# Nanobody variants against a B12-binding domain

The target is a B12-binding domain-containing protein from unclassified Candidatus Bathyarchaeota.

Target sequence: MRKKNKKTRILLSKVGVDVHDRGLKVIAAALRDAGMEVIYLGASRFQDEIVKSAEEEDVDAIGISSMEGMHHVKIPELMKELREKKIEVPVVCGGIIPMNEANDLKERHGVYEVFSPGSTLKEIVECFRKCTS

Starting nanobody, numbered sequentially along the chain: EVKLVESGGGLVQPGGSLRLSCAASGFTSKIFSMAWYRQTPGKQRDLVADIFIDGITDYGDSVKGRFTISRDNTKNTVYLQMNSLKPEDTAVYYCTAVDENGYPFTEEYFSWGQGTQVTVSS

Predicted complex (target, then binder):
Amino acid sequence: MRKKNKKTRILLSKVGVDVHDRGLKVIAAALRDAGMEVIYLGASRFQDEIVKSAEEEDVDAIGISSMEGMHHVKIPELMKELREKKIEVPVVCGGIIPMNEANDLKERHGVYEVFSPGSTLKEIVECFRKCTS
Amino acid sequence: EVKLVESGGGLVQPGGSLRLSCAASGFTSKIFSMAWYRQTPGKQRDLVADIFIDGITDYGDSVKGRFTISRDNTKNTVYLQMNSLKPEDTAVYYCTAVDENGYPFTEEYFSWGQGTQVTVSS
């Protein structure tokens, strides 16, 4: 946990080869407006890049967007690598993720929360506030 | 009532310039992003430029270096400066905005304007 006088630091990234990052940029802007620091890795990132950045930046939480349907492989791989590096921060995911797979990610892989395509910016910002408080 | 009003379109020769404006009113919360899209008949709308409340901008590949998006933070107004216009820039240009009730994963924005026609021909 970072010192109490510093902004909450959120790492935002997509996993895999997904180049559609406009929604994640809107989330980044909303988190910054809410007073958080956002480290934005952009699109088309692999798990090792995300893990390295989370460690180097000492982040308080990680937000992952998956819009290409590879979440059932890429997110579990990310969670495994985070556990191996002992990075114990909340991971929040969003994108096109069916409910049964969302439940699996939370129950079996330790994801804190999974947002559906119908989730609002307000709901997402409040989730990050809650999981880092 | 949410309202987006585009203006500044017109007829211009290749190599010319135009400046589009879009005024947003009636939003009950902060606007986190305002954007310009364009559409030609029979085609999908394409992102032209986006500007976020934190000042970050984004551009479609075909307009990068020629178009500049800017925002007046005090008026919820966005501008698109279009330079070095080409016939392929001919389209109806639409403004859109997203606030806290928007759906970032589906790109479903709160509202769209009626559009302003830009025509580039000799």
């Amino acid at each position: 946990m970072r010192k109490k006088n510093k902004k909450t630091r959120i790492l935002l990234s997509k996993v895999g080869v997904d180049v559609h990052d406009r929604g994640l940029k809107v989330i980044a802007a909303a988190l910054r407006d809410a007073g958080m620091e956002v480290i934005y890795l952009g699109a088309s990132r692999f798990q090792d890049e995300i893990v390295k950045s989370a460690e180097e930046e000492d982040v308080d939480a990680i937000g992952i967007s998956s819009m290409e349907g590879m979440h059932h492989v890429k997110i579990p791989e990310l969670m495994k690598e985070l556990r191996e590096k002992k990075i114990e921060v909340p991971v929040v995911c969003g994108g096109i993720i069916p409910m049964n797979e969302a439940n699996d990610l939370k129950e079996r892989h330790g994801v804190y929360e999974v947002f559906s395509p119908g989730s609002t910016l307000k709901e997402i910002v409040e989730c990050f506030r809650k999981c880092t408080s | 009532e949410v309202k987006l009003v585009e203006s500044g379109g017109g007829l211009v020769q290749p190599g010319g310039s135009l400046r589009l404006s879009c005024a947003a009113s009636g939003f009950t919360s902060k606007i986190f992003s305002m954007a310009w899209y364009r559409q030609t008949p029979g085609k999908q709308r394409d992102l032209v430029a986006d500007i976020f409340i934190d000042g970050i901008t984004d551009y479609g590949d075909s307009v990068k270096g020629r178009f500049t998006i800017s925002r007046d933070n005090t008026k919820n107004t966005v501008y698109l400066q279009m330079n070095s216009l080409k016939p392929e820039d001919t389209a109806v240009y639409y403004c859109t905005a997203v606030d806290e009730n928007g759906y970032p994963f589906t790109e479903e924005y709160f509202s769209w304007g009626q559009g302003t026609q830009v025509t580039v021909s000799s």

All structures and binding changes described here are a model's predictions for each variant, not measurements.

## 1. Glu100→Val + Phe105→Lys

Both edits are in CDR3. In the starting design, the first baseline, Glu100 forms backbone hydrogen bonds with target Leu121 and Lys122, while Phe105 rests against target Ile27, Gly94, Gly95 and Ile124.

Predicted affinity is far lower, and the nanobody cannot be placed reliably. Putting a charge in the phenylalanine's nonpolar site is a likely cause, though the valine may contribute.

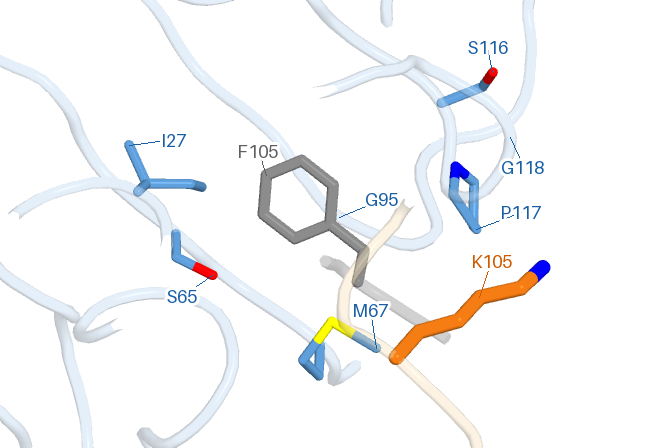
Phe105→Lys near target Ile27, Gly95 and Pro117, with the old side chain gray, the new one orange and target residues blue. Only one of the repeated predictions is pictured each time, with dashes for its possible hydrogen bonds; only those that persist from model to model count as bonds in the text.

## 2. Asp54→Ser + Tyr109→His

Asp54 in CDR2 makes a salt bridge with target Arg32. Tyr109 in CDR3 lies against target Arg22 and hydrogen-bonds to it.

The mutant has lower predicted affinity. Ser54 holds no steady contact, and His109 sits against target Pro117 instead. Losing either arginine interaction could explain the drop.

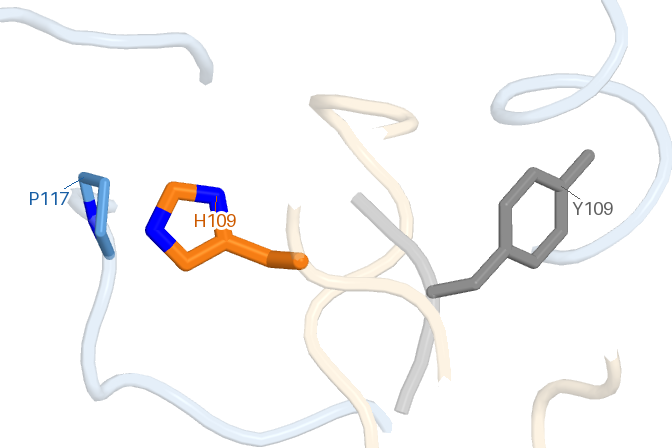
Tyr109→His beside target Pro117, with the old binder laid onto the new pose.

## 3. Lys30→Asn + Asp50→Trp

Both original residues form salt bridges: Lys30 in CDR1 with target Asp33, and Asp50 in CDR2 with target Arg22.

Predicted affinity falls sharply, and no dependable binding mode emerges. Two charge pairs are removed and the bulky tryptophan may crowd the arginine, but these effects cannot be separated.

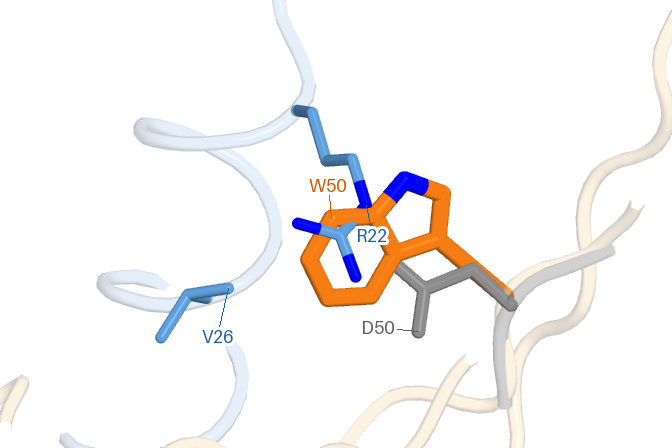
Asp50→Trp near target Arg22 and Val26, with the mutant laid onto the baseline pose.

## 4. Val98→Trp + Tyr103→Ser

In CDR3, Val98 touches target Val26, and Tyr103 lies along target Gly118 and Thr120.

Predicted affinity is about the same, so the baseline stays. Trp98 still meets target Val26, while Ser103 hydrogen-bonds to the target backbone at Pro117 and Ser119. Position 98 seems to have spare room, and the serine's bonds may offset the lost ring.

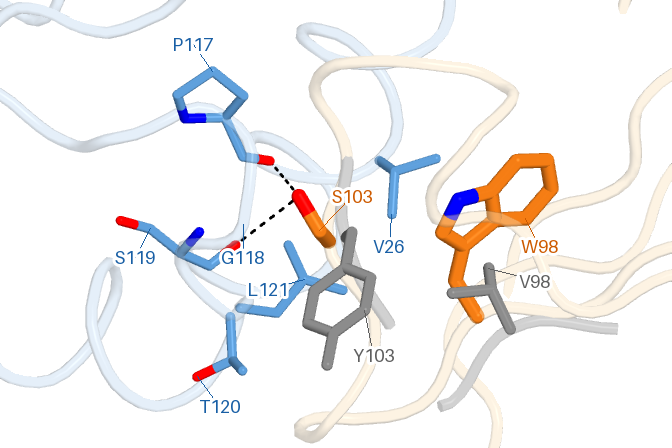
Val98→Trp + Tyr103→Ser with target Val26, Pro117, Gly118 and Ser119.

## 5. Asp58→Ser + Tyr109→Arg

Asp58 in CDR2 pairs with target Lys25 but also lies near the like-charged target Asp21. Tyr109 engages target Arg22.

The result is lower predicted affinity. Ser58 hydrogen-bonds to the lysine, and Arg109 finds no stable partner. Giving up the salt bridge may cost more than relieving the repulsion gains, or target Arg22 may repel the new arginine.

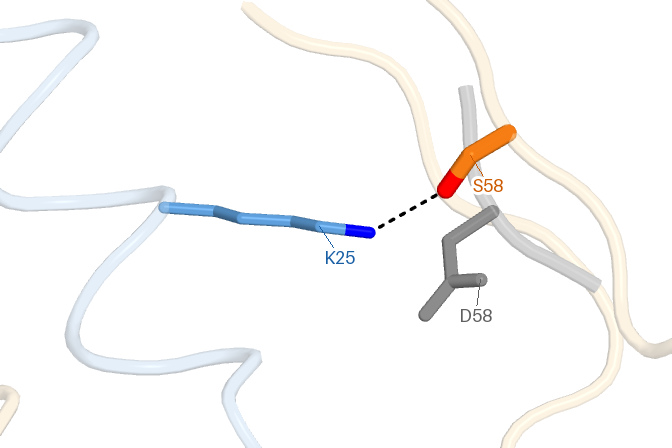
Asp58→Ser beside target Lys25.

## 6. Asp50→Trp + Val98→Ile

Asp50 is salt-bridged to target Arg22, and Val98 contacts Val26 on the same target helix.

Predicted affinity is much lower, with no trustworthy pose. Isoleucine is a mild change at a position that accepts tryptophan in mutant 4, so suspicion falls on Asp50→Trp, shared with mutant 3.

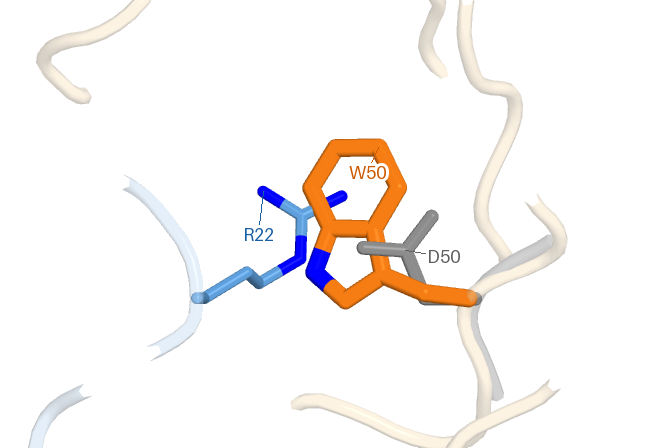
Asp50→Trp beside target Arg22, with the mutant laid onto the baseline pose.

## 7. Phe32→Arg + Pro104→Gln

Phe32 in CDR1 covers target Ala30, Asp33 and Leu121. Pro104 in CDR3 nestles among target Gly23, Ile27, Leu121 and Ile124.

A large loss of predicted affinity follows, and the complex is too uncertain to read contacts from. Both edits bring polar groups to a mostly hydrophobic surface, where shedding their water is probably costly.

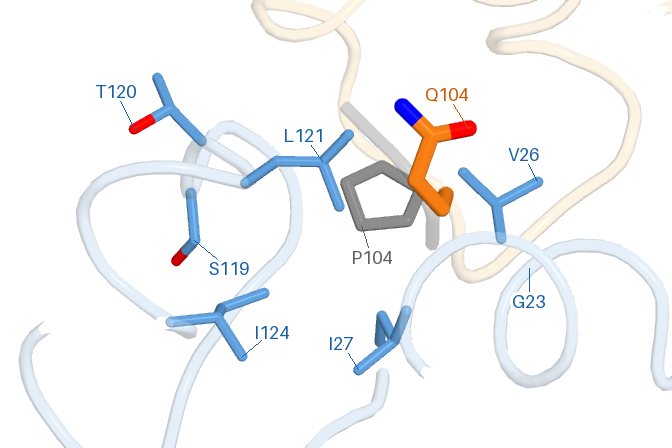
Pro104→Gln among target Gly23, Ile27, Leu121 and Ile124.

## 8. Pro104→Leu + Phe105→Ile

Pro104 and Phe105, neighbours in CDR3, both contact target Ile27 and Ile124.

This pair lowers predicted affinity. Leu104 keeps only target Ile27, and Ile105 lies on target Gly95, Ser116 and Pro117. Neither packs against target Ile124, which suggests that shape matters here as well as hydrophobicity.

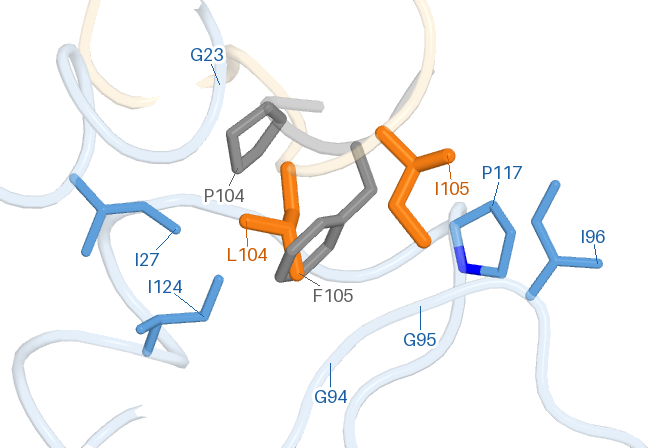
Pro104→Leu + Phe105→Ile with target Ile27, Gly95, Pro117 and Ile124.

## 9. Lys30→Pro + Ser33→Glu

In CDR1, Lys30 pairs with target Asp33, while Ser33 only grazes target Arg22 and Val26.

Predicted affinity drops steeply, and the model finds no convincing placement. Proline removes a salt bridge and may distort the loop, while glutamate may be too large for its site despite the nearby arginine.

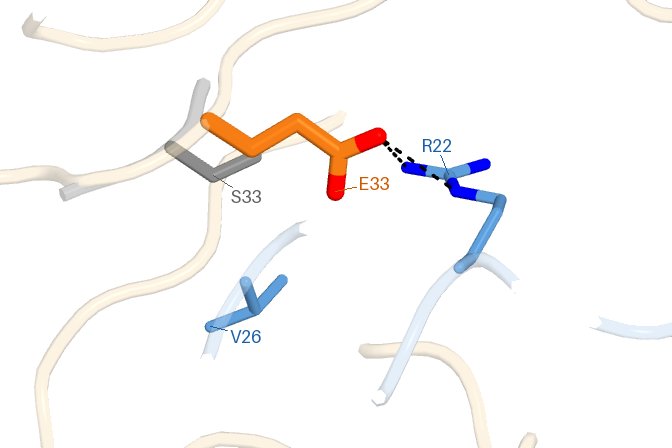
Ser33→Glu near target Arg22 and Val26.

## 10. Phe105→Val

The ring of Phe105 spans target Ile27, Gly94, Gly95 and Ile124.

With this edit alone, predicted affinity is far lower and the pose becomes unreliable. Valine is nonpolar but presumably too short to fill the site. Together with mutants 1 and 8, this points to Phe105 as an anchor.

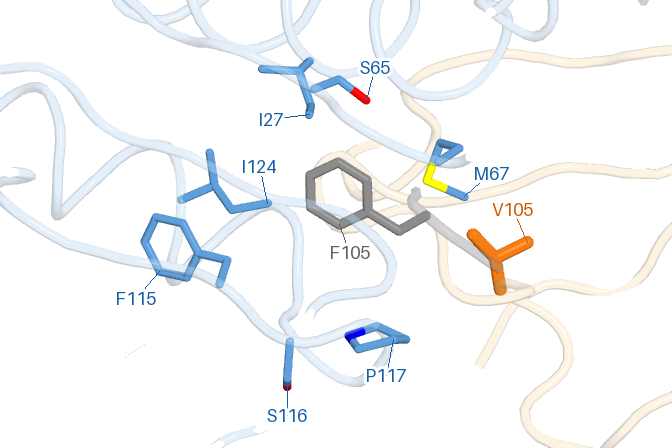
Phe105→Val near target Ile27, Ser65 and Ile124, with the mutant laid onto the baseline pose.

## 11. Gly55→Asp + Glu100→Trp

Gly55 in CDR2 has no lasting target contact. Glu100 leans on target Lys122 and bonds to the backbone there and at Leu121.

Predicted affinity is higher, and both edits enter the baseline. Trp100 keeps the backbone bonds and covers target Leu121, Lys122 and Val125, while Asp55 makes no steady contact. Binder Tyr103 leaves target Gly118 and Thr120 to hydrogen-bond with the target backbone at Gly95 and Phe115. The added packing and bonds plausibly help, though this mutant isolates neither edit.

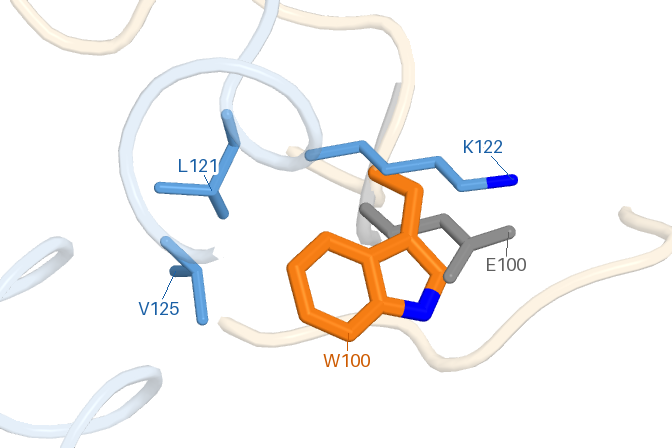
Glu100→Trp with target Leu121, Lys122 and Val125.

## 12. Phe110→Tyr

Phe110 in CDR3 makes only glancing contact with target Arg22.

Adding the hydroxyl raises predicted affinity, and the edit is carried forward. Tyr110 brushes target Arg22, Gly23 and Val26. Elsewhere, binder Ser33 now packs against target Val26, and binder Ile53 against target Asp33. The tyrosine's own light contacts do not explain the gain.

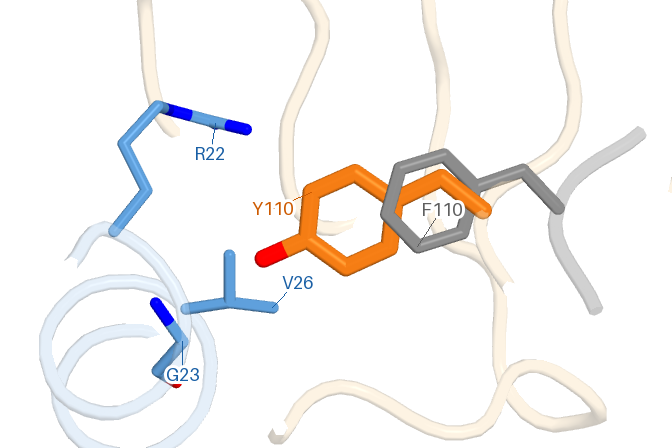
Phe110→Tyr near target Arg22, Gly23 and Val26.

## 13. Trp100→Glu

Trp100 lies across target Leu121, Lys122 and Val125, and this edit restores the starting residue.

Predicted affinity is lower than the baseline's. Glu100 retains its packing against target Lys122 and a backbone bond to Leu121, but binder Tyr103 loses its bond to target Gly95. Tryptophan is thus favored in this background, probably for its broader nonpolar contact.

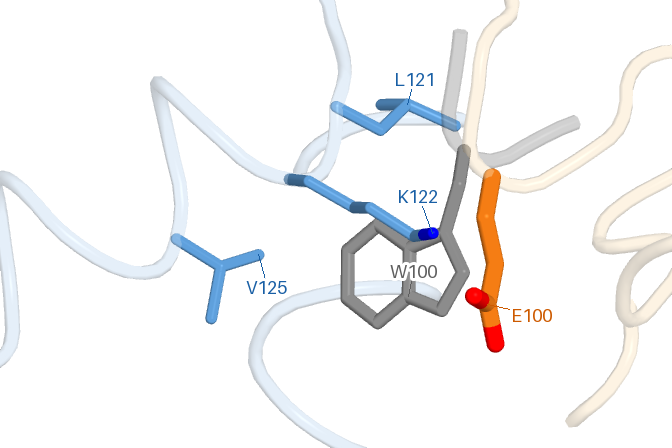
Trp100→Glu with target Leu121, Lys122 and Val125.

## 14. Thr106→Asp

In the baseline, Thr106 of CDR3 rests on target Ile96.

Here predicted affinity declines. Asp106 merely skims target Pro117, and the hydrogen bonds from binder Trp100 to target Leu121 and from binder Tyr103 to target Gly95 disappear. A charge beside these nonpolar residues may unsettle the whole loop.

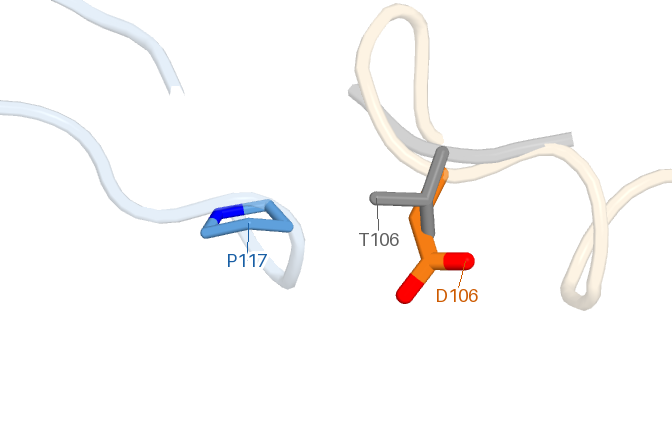
Thr106→Asp beside target Pro117, with the old binder laid onto the new pose.

## 15. Gly102→Arg + Pro104→Tyr

Gly102 in CDR3 makes a backbone hydrogen bond with target Leu121. Pro104 fits against target Val26, Ile27, Leu121 and Ile124.

The mutant's predicted affinity is much lower. Arg102 has no consistent partner, Tyr104 hardly reaches target Pro117, and binder Tyr103 loses its bonds to the target backbone. Either large side chain could be pushing CDR3 out of position.

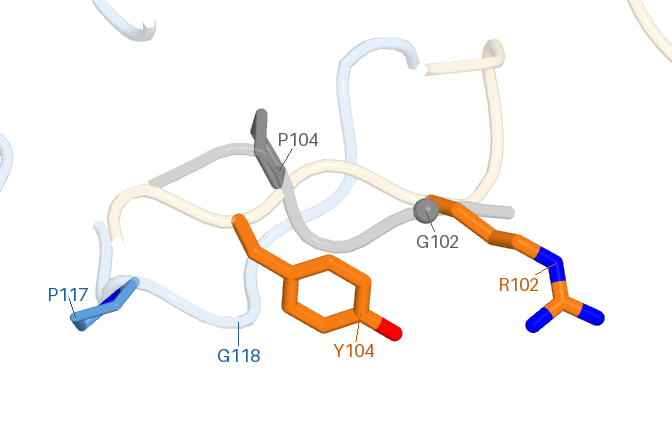
Gly102→Arg + Pro104→Tyr near target Pro117 and Gly118, with the old binder laid onto the new pose.

## 16. Trp100→Glu + Gly102→Thr

Trp100 and Gly102 both bond to the backbone of target Leu121, and the tryptophan also engages target Lys122 and Val125.

Predicted affinity is higher, making this the new baseline. Glu100 forms backbone bonds with target Leu121 and Lys122, and Thr102 keeps the bond to Leu121. Since Trp100→Glu alone is unfavorable in mutant 13, the gain traces to Gly102→Thr in this background. Threonine adds no new contact, but may steady the loop by being less flexible than glycine.

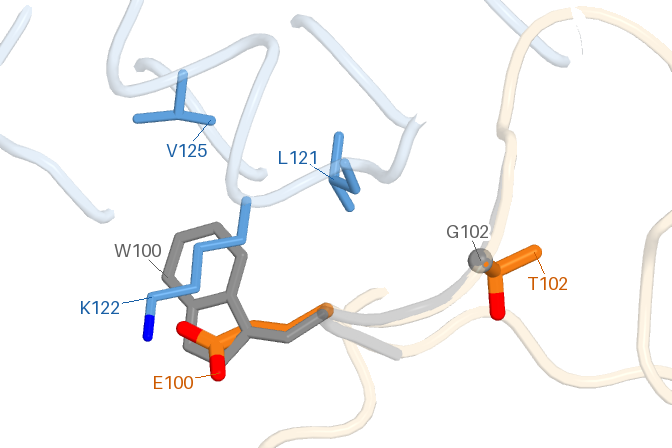
Trp100→Glu + Gly102→Thr with target Leu121, Lys122 and Val125.

## What the predictions favor

Mutant 16 is the best design overall, with far higher predicted affinity than the start. Its net edits are Gly55→Asp + Gly102→Thr + Phe110→Tyr.

Final sequence: EVKLVESGGGLVQPGGSLRLSCAASGFTSKIFSMAWYRQTPGKQRDLVADIFIDDITDYGDSVKGRFTISRDNTKNTVYLQMNSLKPEDTAVYYCTAVDENTYPFTEEYYSWGQGTQVTVSS

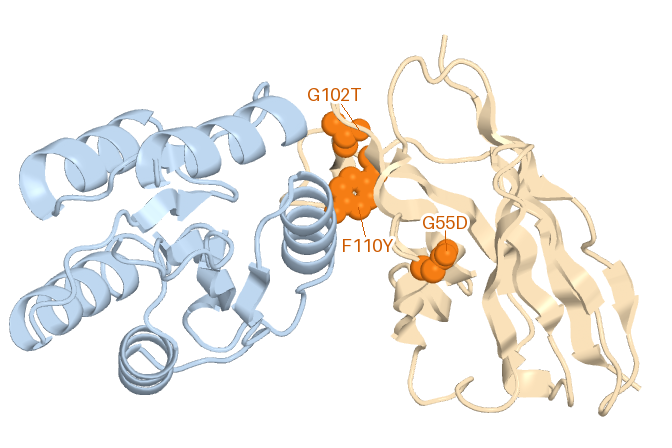
The final complex, with the target pale blue, the binder pale orange and side chains that differ from the start as orange spheres.

The predictions favor a closely fitted hydrophobic core, with binder Pro104 and Phe105 against target Ile27 and Ile124. Binder Phe32 and Phe52 add aromatic packing along the target helix that spans Lys25 to Asp33. Around this core lie complementary charges: binder Lys30, Asp50, Asp54 and Asp58 pair with target Asp33, Arg22, Arg32 and Lys25, respectively, although none is tested alone.

CDR3 also holds the target backbone through positions 100, 102 and 103. Tryptophan is preferred to glutamate at 100 when 102 is glycine, but glutamate with Thr102 ranks higher still. Tyrosine is favored at 110 and seems worth keeping at 109, while 98 and 103 tolerate at least one joint change.

The predictions argue against shrinking Phe105 or placing aspartate at 106. On the evidence of paired edits, they also disfavor replacing Pro104, putting bulk at 50, giving up salt bridges, and bringing charged or polar side chains into the hydrophobic core.